# Reading a minibinder interface on a Ppx/GppA phosphatase domain

The binder covers a stretch of β-sheet, its bordering loops and the C-terminal helix of the target, a Ppx/GppA phosphatase N-terminal domain-containing protein from a Bacillota bacterium. It is a 69-residue minibinder with four helices.

Target sequence: MDLQGPITMLDIGGGSTEIYTGTPEGQLLGGGSAQVGAVRMLERCGSCASSIEEEIERTLWPLVQETLGHHPANLVAVGGTATSLAAIIQNLDAYSDEAVTGVSFSLEEVRDSYAKLGRLSLKERRGLPSLQAGREDVIVPGAAILVKAAELLGFSRLYISAGDLLYGSLISSCINSS

Starting binder: MSLKEYLIKLAERVKDKVLKKVLLAFVKQLDDPDNFDPEPTEKSLSKLNKDQKIMFRIALVRYALIQKQ

Modelled complex:
């Protein structure tokens, strides 16, 4: 990871996906929100993978085109979809922020996990020890968004961070001092 | 590098005056955790516009990755 280069933060939510690029000096280069998310894709497209992937590409393309103009050096995925997928790829016995933050995967590893999850039933997904209850149906369209965004941005490797939860941890740490 | 040291160095480099002020307010809260007052922190964060909140969030994401390297 080039820690001195811009970070493109990819936040995959239920209703929308955000892509923002920032410098080490705290300058926001650009970004925005697209109306594509793990819950939204499940609701619009069901389980048809080609329809999901086409809709994701169409909806993300304006953000991707802008982001490419910022010459992004690093792709970092955040949010519950990204961190859950990281735990699944690593085959963790239980989820933890520490176990998923800072890990990287090749795009092929992410594609393989996306394909494997798509072949599992909901019951089989519930059996994955690191997948939080309630994410069984949205994890597949969420993985599709991650794969397609990385492909369109031209990244062969991406990083995972639970760092957007650090803000809540800072507040709790300061409040709970005895 | 501690979060406090990171935020100080970031605040020195940031050109956005509102974001710089909020970062330094956070640093001050980290200096005295026994007397932490969440009201000034919440008020300072509420002063950030959308872009400034995103910049702060990216800075925290970067810090978390630095700690893992």
């Amino acid at each position: 990871m080039d820690l001195q280069g811009p970070i493109t933060m990819l936040d995959i939510g239920g209703g929308s996906t955000e892509i923002y690029t920032g410098t080490p000096e705290g300058q926001l280069l650009g970004g925005g929100s697209a109306q594509v998310g793990a819950v939204r894709m499940l609701e619009r497209c069901g389980s048809c993978a080609s329809s999901i992937e086409e809709e994701i590409e169409r909806t993300l393309w304006p953000l991707v085109q802008e982001t490419l103009g910022h010459h992004p050096a690093n792709l970092v995925a955040v949010g519950g979809t990204a961190t859950s997928l990281a735990a699944i790829i690593q085959n963790l016995d239980a989820y933890s922020d520490e176990a998923v933050t800072g890990v990287s995967f090749s795009l092929e590893e992410v594609r393989d996990s996306y394909a494997k999850l798509g072949r599992l039933s909901l019951k089989e997904r519930r059996g994955l020890p690191s997948l939080q209850a309630g994410r069984e149906d949205v994890i597949v369209p969420g993985a599709a968004i991650l794969v397609k965004a990385a492909e369109l941005l031209g990244f062969s490797r991406l990083y995972i961070s639970a760092g957007d939860l650090l803000y809540g941890s800072l507040i709790s740490s300061c409040i709970n001092s005895s | 590098m501690s979060l406090k040291e990171y935020l100080i160095k970031l605040a020195e480099r940031v050109k956005d005056k509102v974001l710089k002020k909020v970062l330094l307010a956070f640093v001050k809260q980290l200096d005295d955790p026994d007397n932490f007052d969440p009201e000034p922190t919440e008020k300072s964060l509420s002063k950030l516009n959308k872009d400034q909140k995103i910049m702060f969030r990216i800075a925290l994401v970067r810090y978390a990755l630095i700690q893992k390297q």

Every structure and outcome here is computed, with nothing measured in a lab. Each step makes substitutions in the binder and is compared with the running best, initially the starting design. Because substitutions come in groups, explanations are inferences.

## Helix 4 along the sheet

Problem: What follows from phenylalanine in place of both Leu30 and Thr41, with lysine in place of Arg57?

Solution: Predicted binding is about the same, so the starting design stays. Lys57 keeps the salt bridge to target Asp11 and gives up the one to target Asp164, suggesting that either positive side chain can serve. Phe41 reaches target Cys174, while position 30 stays clear of the interface.

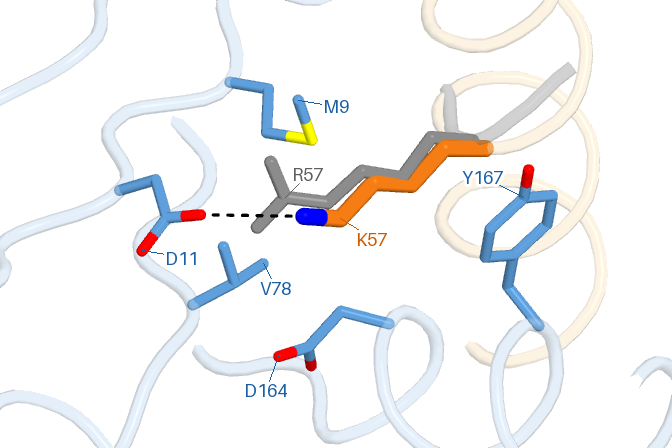
Lysine in place of Arg57 near target Met9, Asp11 and Asp164, with the old side chain gray, the new one orange and target residues blue. In every panel, a dashed line is a polar contact in that particular model; a bond that most other predictions lack is treated as absent in the text.

Problem: How does the binder fare with glutamate in place of Lys50, methionine in place of Arg62 and phenylalanine in place of Leu65?

Solution: It is predicted to bind more weakly. Met62 still lies against target Ile7 and Pro24, but cannot make arginine's hydrogen bonds to the target backbone at Leu3, Gly5 and Gly22. That loss may outweigh the wider reach of Phe65. Lys50 only grazed the target.

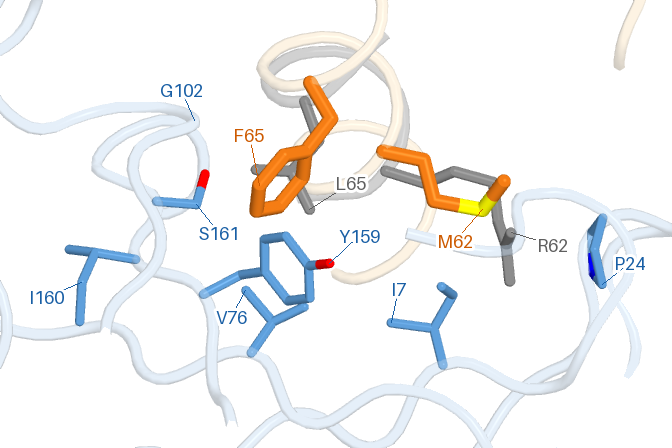
Phenylalanine in place of Leu65 and methionine in place of Arg62, near target Ile7, Pro24, Val76 and Tyr159.

Problem: What is the effect of lysine in place of Arg13, valine in place of Leu65 and arginine in place of Lys68?

Solution: These are predicted to improve binding, and all carry into a new running best. Lys68 bonded to the backbone of target Glu98; Arg68 extends this to Ala99 and Thr101, plausibly because its guanidinium group can serve several carbonyls. Val65 sits against target Leu3, Val76 and Tyr159, while position 13 loses its salt bridge to target Glu25. The binder also shifts, making credit harder to assign.

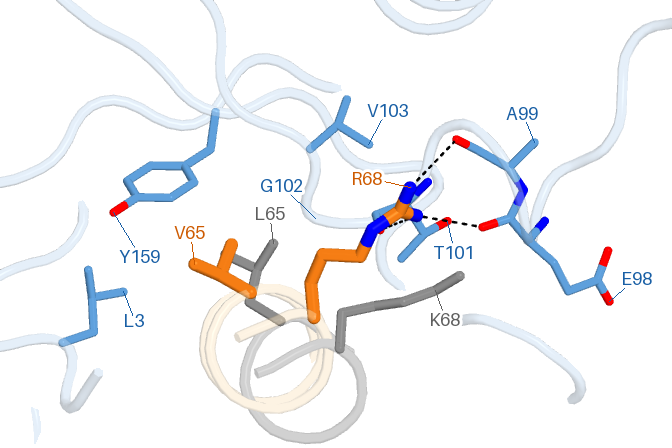
Arginine in place of Lys68 and valine in place of Leu65, near target Leu3, Glu98, Ala99, Thr101 and Tyr159.

Problem: What comes of alanine in place of Leu45, phenylalanine in place of Ile66 and tyrosine in place of Arg68?

Solution: Weaker binding is predicted. Tyr68 rests on target Thr101 and Gly102 without arginine's backbone hydrogen bonds, a likely cost. Ala45 also loses leucine's contact with target Cys174, and position 66 only brushes target Leu3 either way.

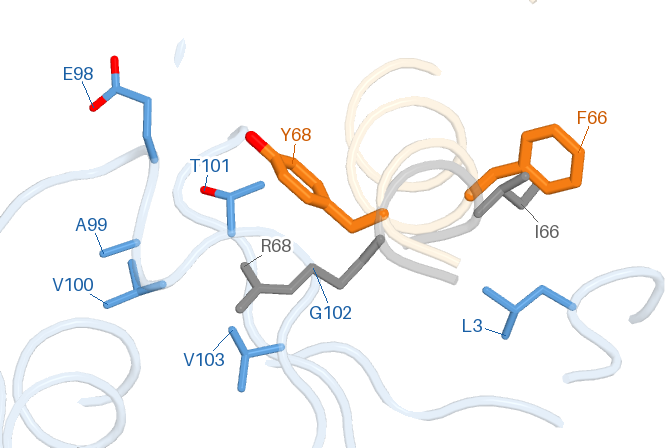
Tyrosine in place of Arg68 and phenylalanine in place of Ile66, near target Leu3, Glu98, Thr101 and Gly102.

Problem: What happens with isoleucine in place of Asp51, serine in place of Ile58 and leucine in place of Ala64?

Solution: The set is predicted to impair binding severely. No reliable bound arrangement emerges, so only the old contacts offer clues. Ile58 covered target Ile7, Met9, Tyr20 and Gly22, a largely nonpolar patch that small, polar serine would fill poorly. The changes at Asp51, beside target Leu28, and at Ala64 may contribute.

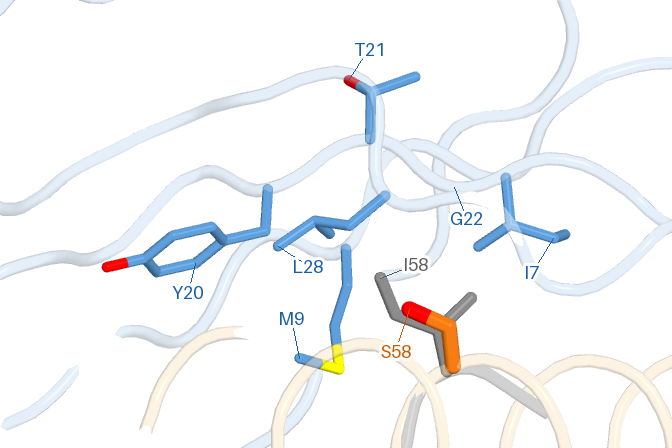
Serine in place of Ile58, laid onto the earlier design's pose, near target Ile7, Met9 and Tyr20.

Problem: What results from glutamate in place of both Lys50 and Asp51, with tyrosine in place of Arg68?

Solution: This variant is predicted to bind more weakly. Glu51 preserves the contact with target Leu28, and Glu50 has no lasting partner. Tyr68 again lacks the hydrogen bonds to the target backbone, and a second decline with different companions strengthens the case for arginine.

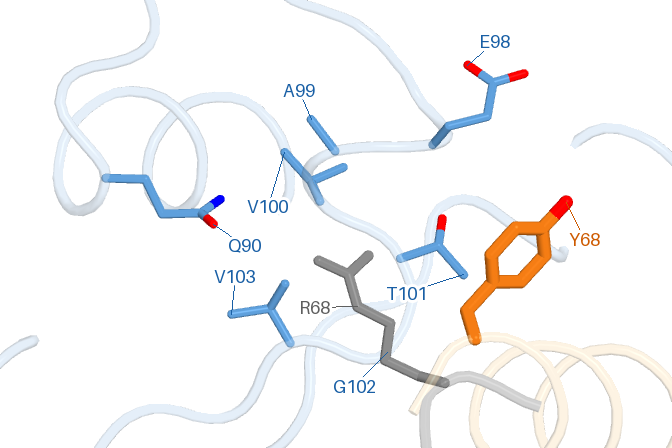
Tyrosine in place of Arg68, near target Glu98, Ala99 and Thr101.

## The acidic patch and neighboring helix

Problem: How do leucine in place of Glu42, phenylalanine in place of Lys50 and asparagine in place of Arg57 affect the design?

Solution: It is predicted to bind far more weakly, and cannot be placed on the target with confidence. Arg57 paired with target Asp11 and lay against Met9 and Ile175. Short, neutral asparagine cannot form that salt bridge, a plausible cause, though Glu42's contact with target Cys174 is also at stake.

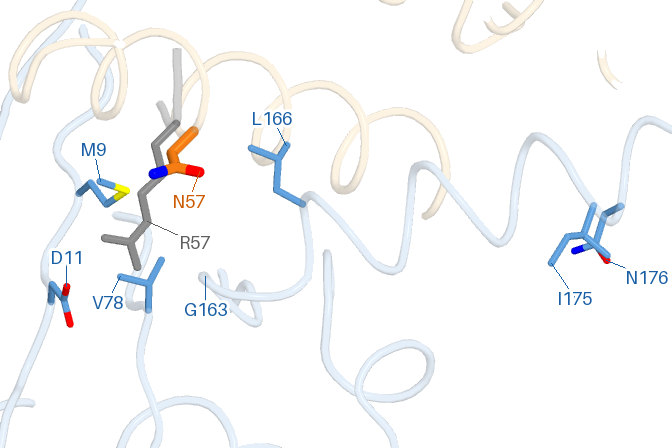
Asparagine in place of Arg57, near target Met9, Asp11 and Ile175.

Problem: What about asparagine in place of Leu30, aspartate in place of Glu42 and serine in place of Lys53?

Solution: Together they are predicted to impair binding. Leu30 touched target Tyr167, Glu42 touched Cys174, and Lys53 bonded to the Cys174 backbone while lying against Ile175. Their replacements keep only a glancing contact between Ser53 and target Tyr167, and may be too short to reach this helix.

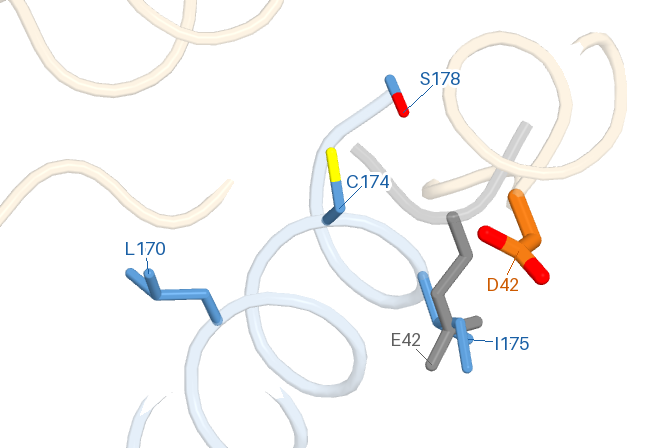
Aspartate in place of Glu42, near target Leu170, Cys174 and Ile175.

Problem: What follows from arginine in place of Lys53 and lysine in place of both Leu60 and Arg62?

Solution: Much weaker binding is predicted, with no trustworthy model of the complex. Leu60 lay against target Ile171, where lysine could bring a charge into a nonpolar contact. Lys62 keeps its charge but may not reproduce arginine's backbone bonds, and Lys53's bond to target Cys174 is also at risk.

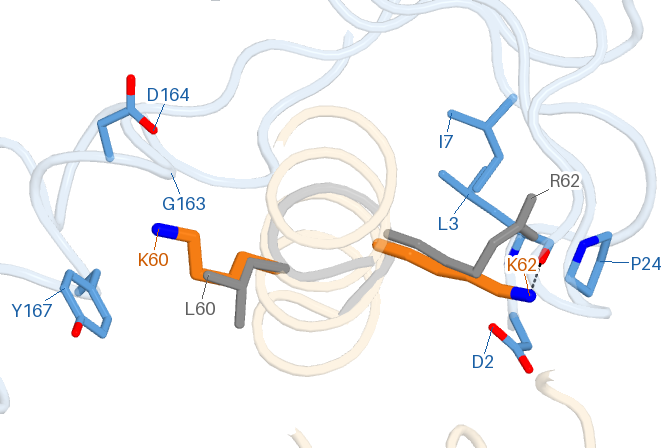
Lysine in place of Arg62 and Leu60, near target Leu3, Ile7, Pro24 and Tyr167.

## Around the middle of the interface

Problem: What is the effect of arginine in place of Lys9 and glutamine in place of both Lys13 and Ala64?

Solution: The design is predicted to bind more tightly and becomes the running best, keeping all three substitutions. Ala64 hardly reached the target, whereas Gln64 hydrogen-bonds to target Ser161 and Ser173 and touches Thr101 and Cys174. An amide suits those hydroxyl groups, making it the likeliest contributor. Position 13 still meets target Glu25, and position 9 has no regular partner.

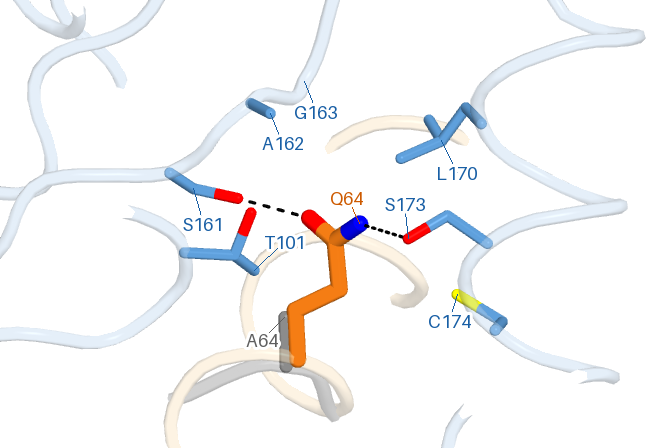
Glutamine in place of Ala64, near target Thr101, Ser161, Ser173 and Cys174.

Problem: How does the binder respond to valine in place of Leu30, aspartate in place of Glu42 and tyrosine in place of Gln64?

Solution: These are predicted to impair binding. Tyr64 contacts target Thr101 and Gly163 but loses the bonds to the serines, suggesting that bulk alone is not enough here. Val30 also drops leucine's contact with target Ile175, while position 42 is away from the target before and after.

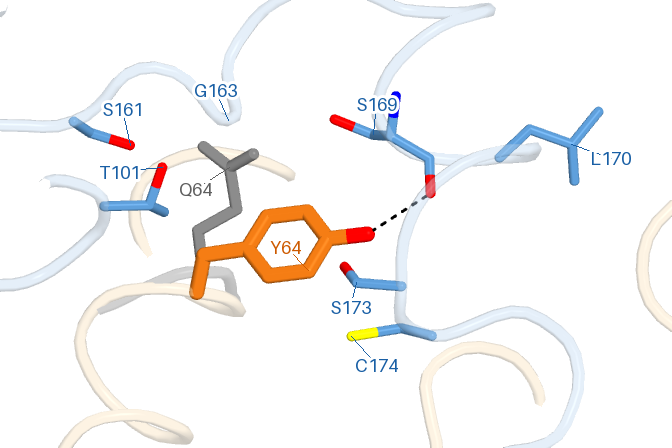
Tyrosine in place of Gln64, near target Thr101, Ser161, Gly163 and Ser173.

Problem: What comes of phenylalanine in place of Leu10, lysine in place of Glu42 and alanine in place of Val61?

Solution: Predicted binding is essentially unchanged, and the running best stands. Ala61 largely gives up valine's contacts with target Val76 and Val78. As the binder shifts, Phe10 trades target Glu25 for Pro24 and Gly26, and Lys42 reaches target Leu170 and Cys174. Gains and losses may cancel.

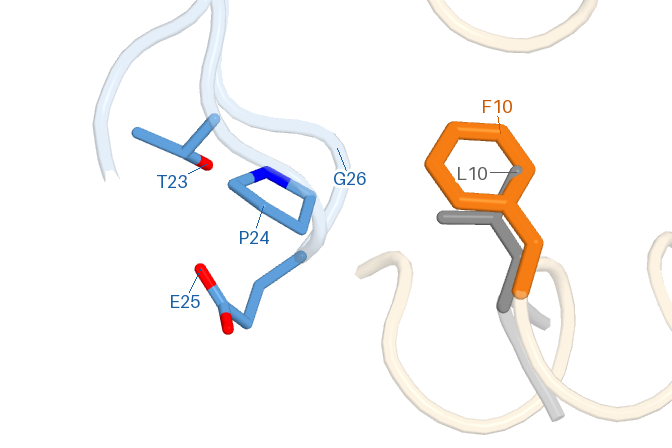
Phenylalanine in place of Leu10, near target Pro24, Glu25 and Gly26.

## The sheet and the target's N-terminus

Problem: What happens with tyrosine in place of Phe26 and isoleucine in place of both Met55 and Val65?

Solution: The binder is predicted to bind more weakly. Ile55 keeps target Gly26 and Leu28 but loses Gly22 and Gln27, perhaps because it follows the loop less well than flexible methionine. Position 26 moves from target Ile171 to Leu170. Ile65 has the same partners as valine, so its contacts explain nothing.

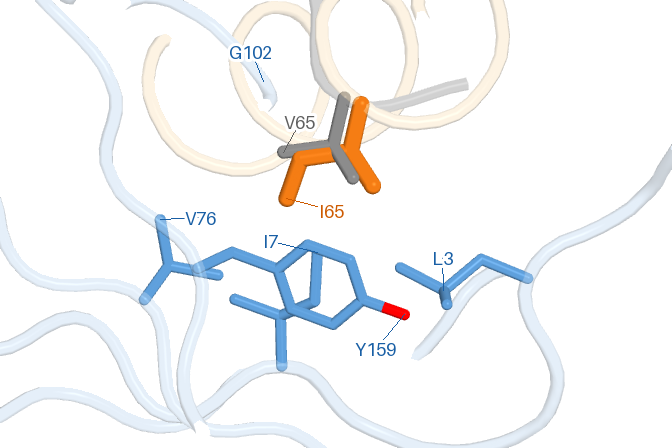
Isoleucine in place of Val65, near target Leu3, Val76 and Tyr159.

Problem: What results from serine in place of Glu5, glutamate in place of Lys15 and valine in place of Arg62?

Solution: Weaker binding is again the prediction. Positions 5 and 15 have no persistent target partners, which points toward position 62. Valine touches target Met1 and Ile7, but loses Pro24 and arginine's hydrogen bonds to the backbone of Asp2 and Leu3.

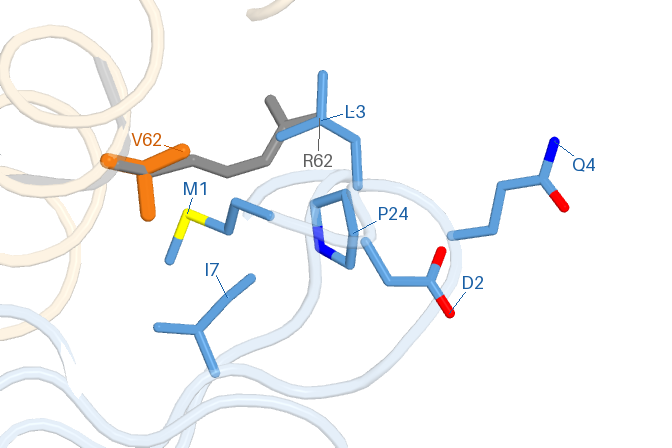
Valine in place of Arg62, near target Met1, Asp2, Leu3, Ile7 and Pro24.

Problem: How does the design fare with leucine in place of Glu42, threonine in place of Arg57 and methionine in place of Val61?

Solution: The combination is predicted to impair binding. Thr57 meets target Leu165 and Leu170 but forfeits the Asp11 salt bridge, a likely cost. Leu42 gains target Tyr167, and Met61 spreads from target Met9 to Asp164. The larger methionine may crowd the interface, since Val65 loses target Leu3 and Val76.

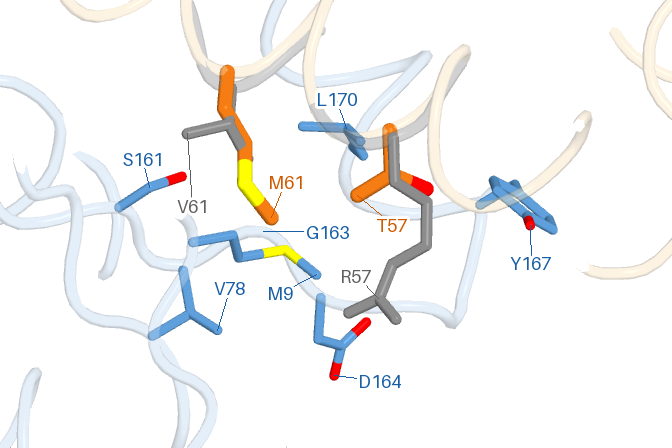
Threonine in place of Arg57 and methionine in place of Val61, near target Met9, Val78, Asp164 and Leu170.

Problem: What follows from tryptophan in place of Phe36, arginine in place of Lys53 and leucine in place of Arg62?

Solution: This design is predicted to bind more weakly. Leu62 retains target Ile7 and Pro24 without the backbone hydrogen bonds, suggesting again that nonpolar contact cannot replace them. Arg53 also loses the contact with target Tyr167, while Trp36 stays on target Ile171.

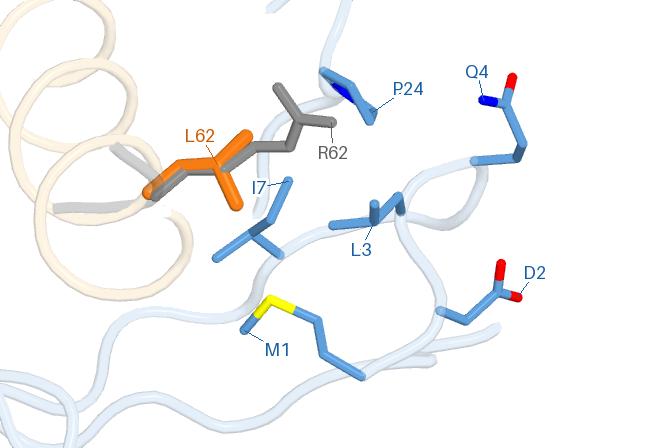
Leucine in place of Arg62, near target Asp2, Leu3, Ile7 and Pro24.

## The whole interface

The best design overall comes from the tenth step. It carries Arg9, Gln13, Gln64, Val65 and Arg68, has a confidently modelled interface, and is predicted to bind much more tightly than the start.

Final binder: MSLKEYLIRLAEQVKDKVLKKVLLAFVKQLDDPDNFDPEPTEKSLSKLNKDQKIMFRIALVRYQVIQRQ

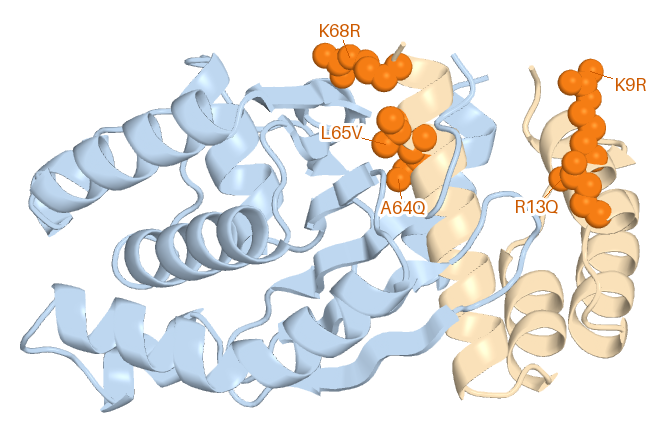
The final complex, with the target pale blue, the binder pale orange and side chains that differ from the start as orange spheres.

The predictions favor an interface carried by binder helix 4. Its nonpolar side chains are Ile54, Met55 and Ile58 over the target patch around Ile7, Met9, Tyr20 and Leu28, Leu60 against the target's C-terminal helix, and compact residues at 61 and 65 by target Val76.

Around these, they favor a long, positive side chain at 57 for target Asp11, glutamine at 64 for target Ser161 and Ser173, and arginines at 62 and 68 for the target backbone near Leu3 and Glu98. Keeping Lys53 is also favored.

Although no substitution is tested alone, the predictions argue against short, neutral residues at 57, any of the tried replacements for Arg62, tyrosine at 64 or 68, and polar or charged residues at 58 and 60.